Mutational analysis of a minibinder designed against MraZ

The target was the transcriptional regulator MraZ from Variovorax.

Target sequence: MPTRHRDVLSATAGGQLTITKHPHGCLMVFPRPEWEKFRERIAALPMSAQWWKRVFLGNAMDVDMDGTGRVLISPELRAAAGITRDALLLGMGNHFELWDKATYDAKEAEATQGEMPDVFQDFSF

Starting binder sequence: DEDSPPYFLLAYIDEDDELFLHVFPNPDKIDIDIEEDPDLPDGEARFKVTVTADGEKYTYTGTVKKGPAKIVLAFLNGETYEIKIIR

Backbone model:
């Protein structure tokens, strides 16, 4: 039996999420208010970015909580992101990224072997 | 204030190897407990998340297999916590 507090969370949470697949192999998970902001920014991009508009907006799926206040990552979404045994979750300011842990670790190692991108030349750490 | 606290998200892989997300409002206080439950099979653990936000208390409990990185938390703003329930 769910607790009274869990039922309140299910009834009151803005628990709607929008999930889309990122080209880098993770899932992007947006709380609904952040998705609406992101959608507006993507829609405002110029025609030169038209295919990226299709990717982000066209592949987005709204997902609903189950009766316990959870969202199941379907086997199809899980397979699309390659999430096998362990997950990794990152907050990115306006969305989360959900990764297969092993895949993320390998990509991070590869990405940090080279020189830091030019956009960081003036960035103070 | 008008800069509402970001949401935080809990992700976990349960005892049936299913991957779930749970959304919580950003907390004034968060408590996470791993509970011993003699009725659970060896290799499984019960967890409880209690979130206090704006004077309201939100509680969620679930069951996971023991192992590294089976429960992870992230705040939208980039703060992350990994819950180690291997012990």

All structures and binding effects were computed, and none was measured experimentally.

Round 1 mutated F to A at position 8 and F to Y at position 20, and was classified as affinity-enhancing in the prediction. Binder Y20, on strand 2, kept the packing against target R70 and L72 while adding a hydroxyl. On strand 1, binder F8 had lacked a steady contact and A8 only grazed target F96, although neighbouring Y7 now packed there. Neither mutation could be credited alone, and both entered the baseline.

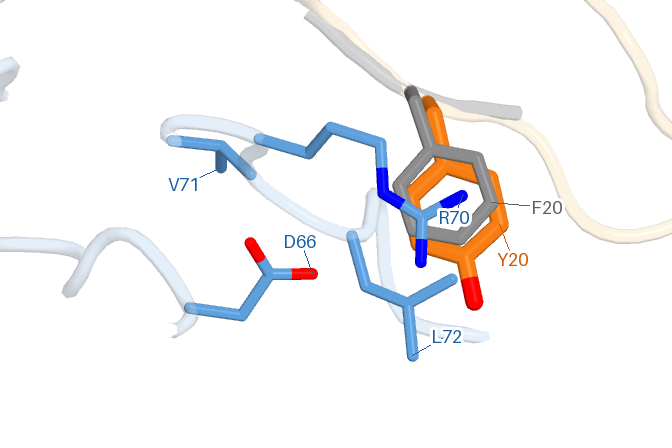
F to Y at position 20 (old side chain gray, new orange), with target D66, R70, V71 and L72 in blue. These views use one predicted model apiece and draw its polar contacts as dashes; only those that persist from model to model count as bonds in the text.

In round 2, A to L at position 11, H to Q at position 22 and F to M at position 24 were expected to strengthen the complex. Binder A11 had only brushed target L89, whereas L11 reached A87, L89 and L98, plausibly filling a hydrophobic patch. Binder Q22 kept the packing on target R70 and hydrogen-bonded to the backbone of T68 and G69. Position 24 had no steady contact before or after. All three mutations were carried forward.

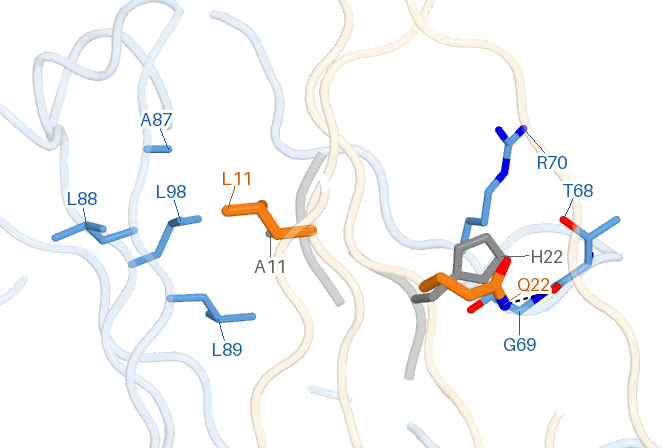
H to Q at position 22 and A to L at position 11, with target T68, G69, R70, A87, L89 and L98.

For round 3, P to W at position 25 and K to L at position 70, expected binding was weaker than the baseline's. Binder W25 gained packing on target V8, L9 and T12, but L70 lost the lysine's salt bridge to target D86 and hydrogen bond to the A87 backbone. The polar losses may have outweighed the added packing, and the variant was dropped.

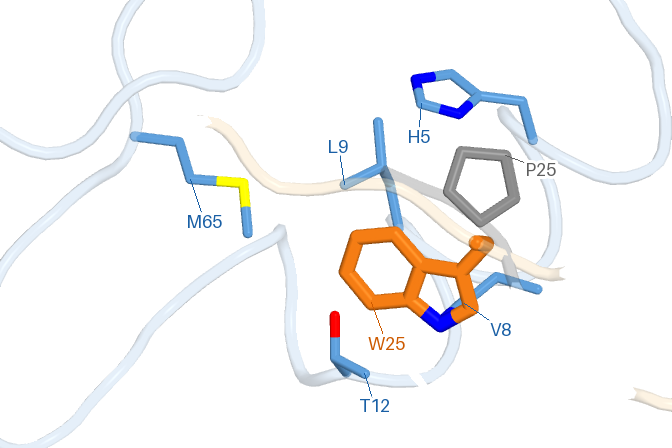
P to W at position 25, with target V8, L9 and T12.

When round 4 applied L to S at position 11 and V to T at position 23, predicted binding stayed about flat. The pose shifted, and binder S11 retained only target L89, while T23 added packing on target L17 and a hydrogen bond to the G69 backbone. These changes may have offset each other. The baseline stood.

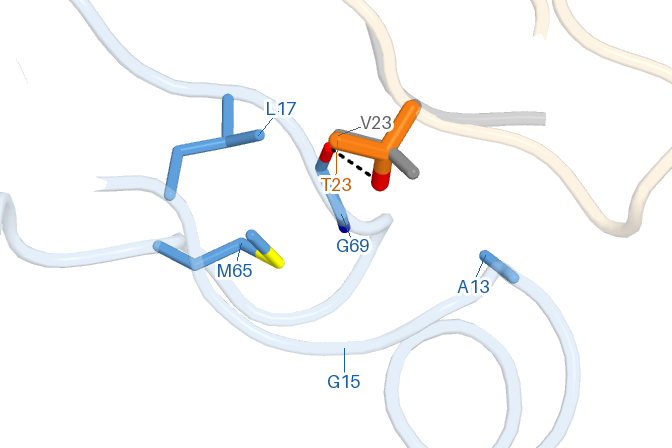
V to T at position 23, with target L17, M65 and G69.

The round 5 variant, I to K at position 13 and Q to E at position 22, showed reduced binding in the model. In a shifted pose, binder K13 hydrogen-bonded to the target R85 backbone but brought a like charge near R78. Binder E22, lacking the amide donor, lost its hydrogen bonds to target T68 and G69. Either could have contributed, and neither was kept.

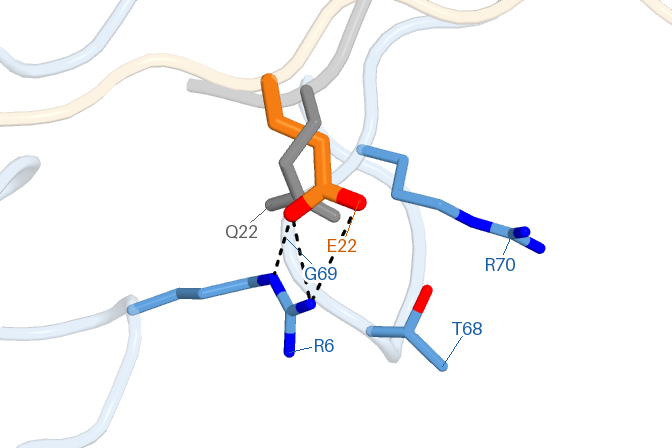
Q to E at position 22, with target T68, G69 and R70.

Round 6 combined L to V at position 9, D to E at position 17 and F to I at position 75; its predicted classification was strongly affinity-reducing. Binder E17 lost the salt bridge to target R85. Binder V9 still packed on target L89 and F96, and position 75 remained marginal, so the contacts only partly explained the drop. The variant was discarded.

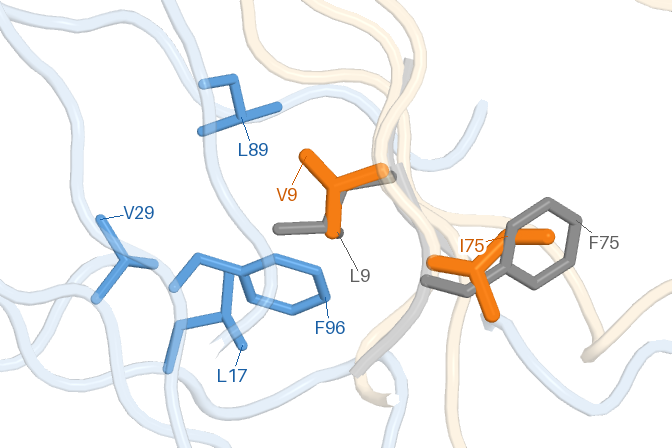
L to V at position 9 and F to I at position 75, with target L89 and F96.

In round 7, L to D at position 19, Q to Y at position 22 and E to N at position 56 were expected to weaken the complex greatly. Binder D19 formed a salt bridge with target R78 but lost packing on I83, suggesting that charge was a poor substitute for leucine here. Binder Y22 lost the hydrogen bonds to target T68 and G69, and position 56 stayed out of contact. None was retained.

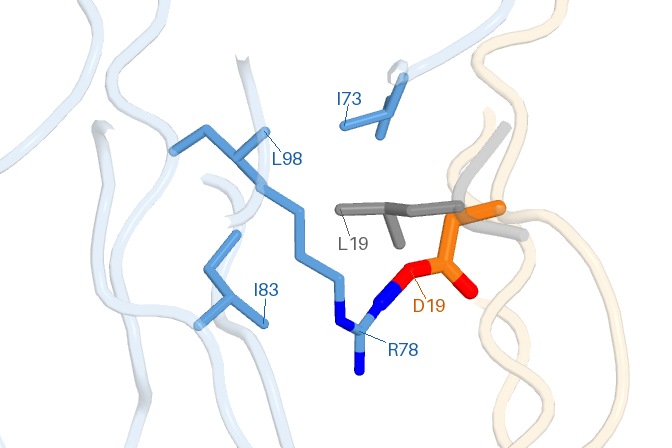
L to D at position 19, with target I73, R78 and I83.

For round 8, Y to M at position 7 and Y to F at position 12, expected binding was on par with the baseline, which was kept. Binder M7 still packed on target T12 and P31, exchanging L17 for F96. Binder F12 replaced a hydrogen bond to target R70 with packing. Neither hydroxyl appeared essential.

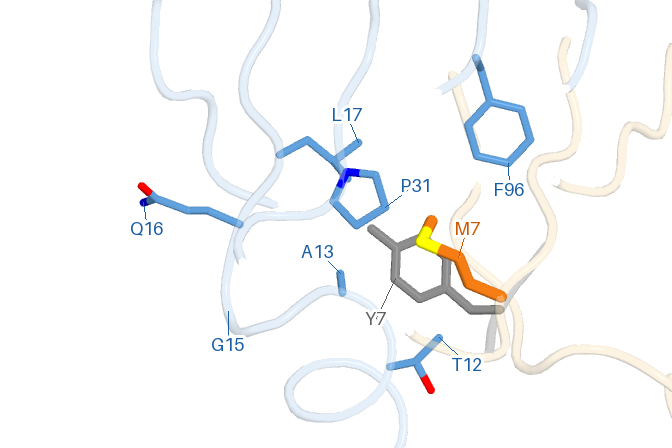
Y to M at position 7, with target T12, L17, P31 and F96.

When round 9 applied K to A at position 57, Y to D at position 58 and T to M at position 80, computed binding remained roughly level. Binder D58 formed salt bridges with target R4 and R6, where tyrosine had only grazed R6, while binder A57 and M80 made glancing contacts. Solvent exposure may have limited the value of these ion pairs. The baseline was unchanged.

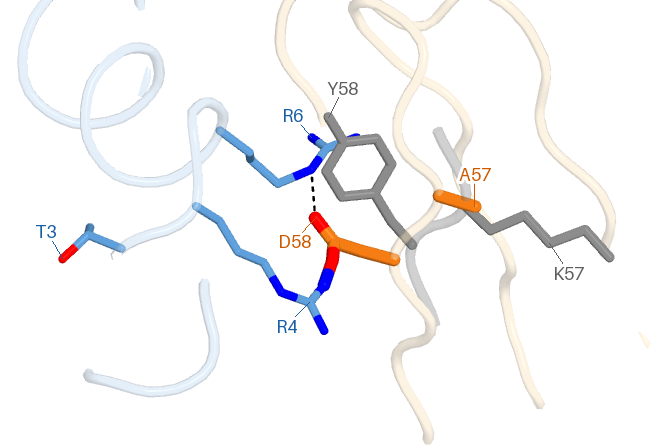
Y to D at position 58 and K to A at position 57, with target T3, R4 and R6.

The round 10 variant, Y to Q at position 20, L to D at position 21 and Y to L at position 60, showed greatly reduced predicted binding and was rejected. It could not be placed reliably. Binder Y20 had packed on target R70 to L72, L21 had packed on target V29, I73 and L89, and binder Y60 had been peripheral. Burying aspartate among hydrophobic residues was a plausible cause.

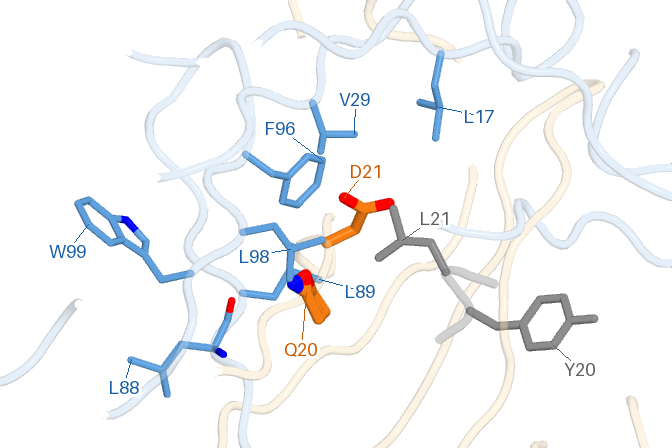
L to D at position 21 and Y to Q at position 20, overlaid on the earlier pose, with target V29, L89 and L98.

Round 11 mutated I to D at position 13, L to S at position 76 and T to D at position 80, and was computationally classified as strongly affinity-reducing. No dependable pose emerged. Binder I13 had packed on target R85, T80 had brushed target L89, and the binder loop residue L76 had packed on target G93 to F96. Lost nonpolar packing probably contributed, and the baseline stood.

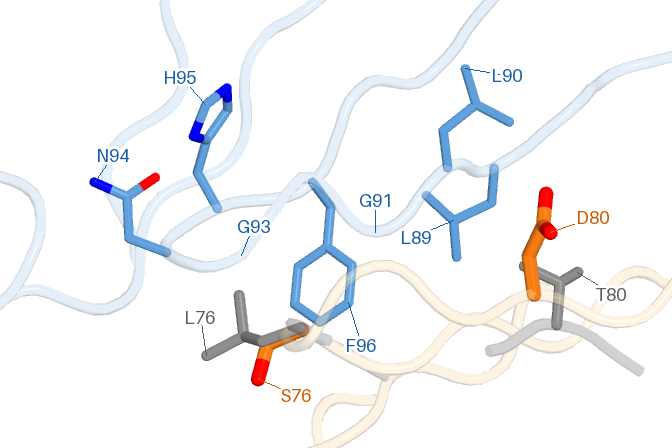
L to S at position 76 and T to D at position 80, with target L89 and G93 to F96.

In round 12, D to F at position 1 and D to E at position 3 were expected to leave the strength of the complex essentially unchanged. Both binder aspartates had only skimmed target K37, and their replacements made no steady contact. Neither was adopted.

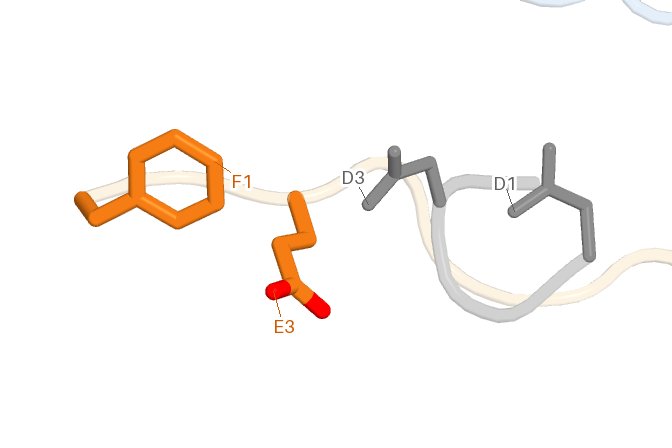
D to F at position 1 and D to E at position 3, with the old binder overlaid on the new pose and no target residue near enough to draw.

For round 13, D to S at position 3 and V to T at position 72, expected binding was similar to the baseline's. Binder D3 had grazed target K37, and V72 had grazed target A87 and L89, so losing these contacts apparently cost little. The salt bridge from binder D17 to target R85 also disappeared, arguing against its loss as the sole explanation for round 6. The baseline was retained.

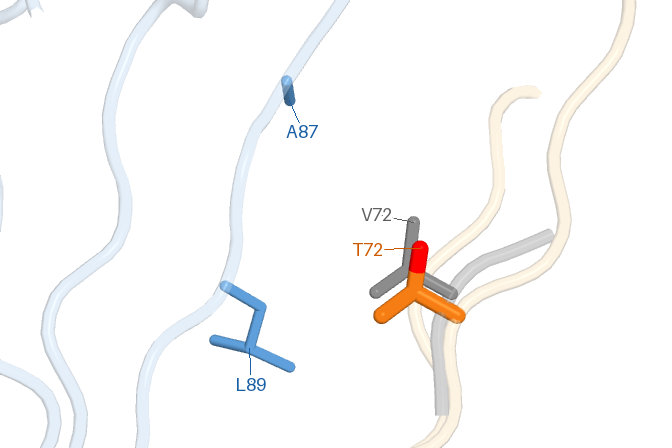
V to T at position 72, with target A87 and L89.

When round 14 applied Y to M at position 60 and F to Q at position 75, predicted binding fell sharply, and the variant was dropped. Binder M60 lost faint contacts with target V8 and T68, while Q75 still brushed target G91 and F96. These small changes did not explain the result; the aromatic rings may have supported the binder's own fold.

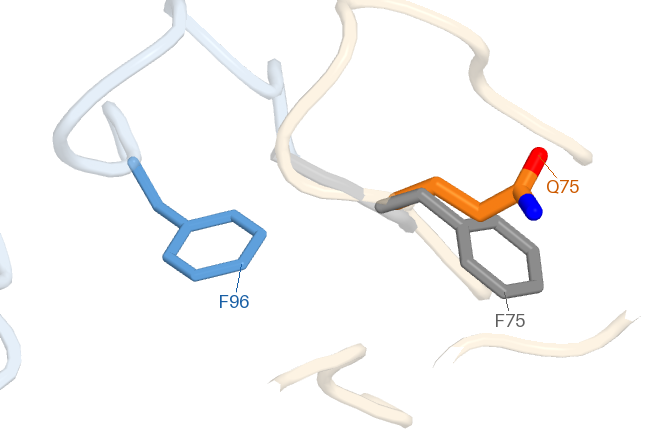
F to Q at position 75, with target F96.

The round 15 variant, S to D at position 4, Q to F at position 22 and L to D at position 76, showed far weaker modelled binding and had no reliable pose. Binder S4 had hydrogen-bonded to target E34, which aspartate might repel. Binder F22 could not supply glutamine's hydrogen bonds, and D76 put a charge where leucine had packed. These effects could not be separated, and none of the mutations was kept.

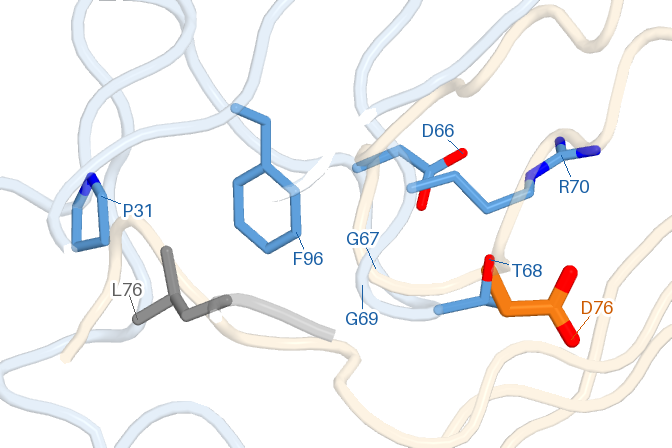
L to D at position 76, overlaid on the earlier pose, with target P31, D66 to R70 and F96.

Round 16 combined L to F at position 11, D to Y at position 17 and T to F at position 80; the prediction classed it as strongly affinity-reducing. Its pose was uncertain. Binder F11 may have crowded target A87, L89 and L98, Y17 removed the charge that had paired with target R85, and F80 added bulk at a marginal site. The variant was discarded.

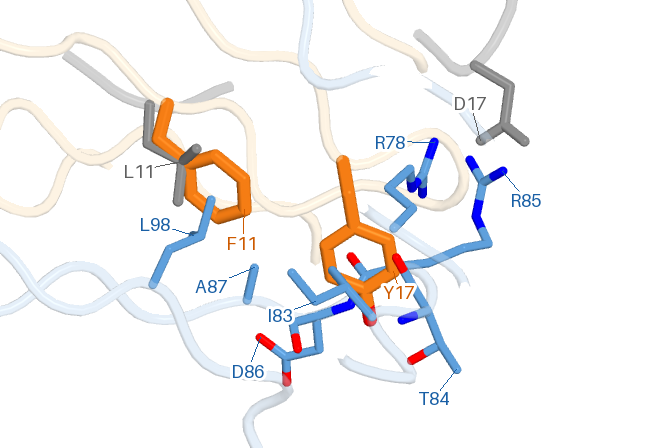
D to Y at position 17 and L to F at position 11, overlaid on the earlier pose, with target R78, R85, A87 and L98.

The best design came from round 2 and carried A8, L11, Y20, Q22 and M24. It was predicted to bind far better than the starting binder, with a confidently modelled interface.

Final binder sequence: DEDSPPYALLLYIDEDDELYLQVMPNPDKIDIDIEEDPDLPDGEARFKVTVTADGEKYTYTGTVKKGPAKIVLAFLNGETYEIKIIR

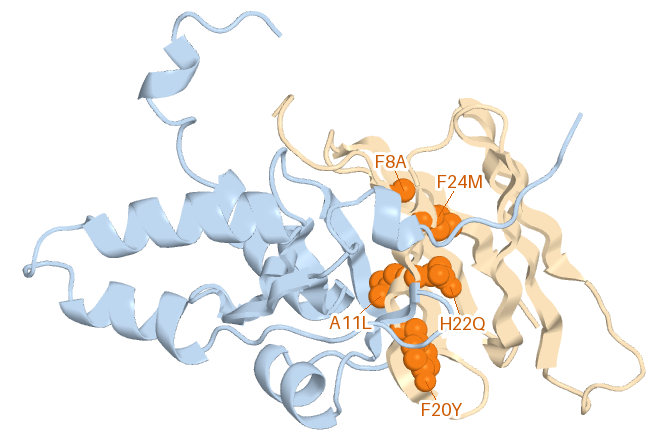
The final complex, with the target pale blue, the binder pale orange and mutated side chains as orange spheres.

Overall, the predictions favored a binder whose strand 2 paired with the backbone of target G69, V71 and I73 through positions 23, 21 and 19. They favored leucines at binder positions 9, 11, 19 and 21 over the target's hydrophobic surface, although serine at 11 was tolerated alongside threonine at 23, and another leucine at 76 against the target loop. The preferred binder also had an aromatic ring at 20, an amide donor at 22, aspartate at 17 and lysine at 70 opposite target D86. Because mutations came in groups, these assignments remained inferences. Extra peripheral contacts brought no evident gain, and the predictions disfavored variants with acidic residues at binder positions 19, 21, 22 or 76, a charge at 13, added aromatic bulk at 11 and 17, or a replacement for F75.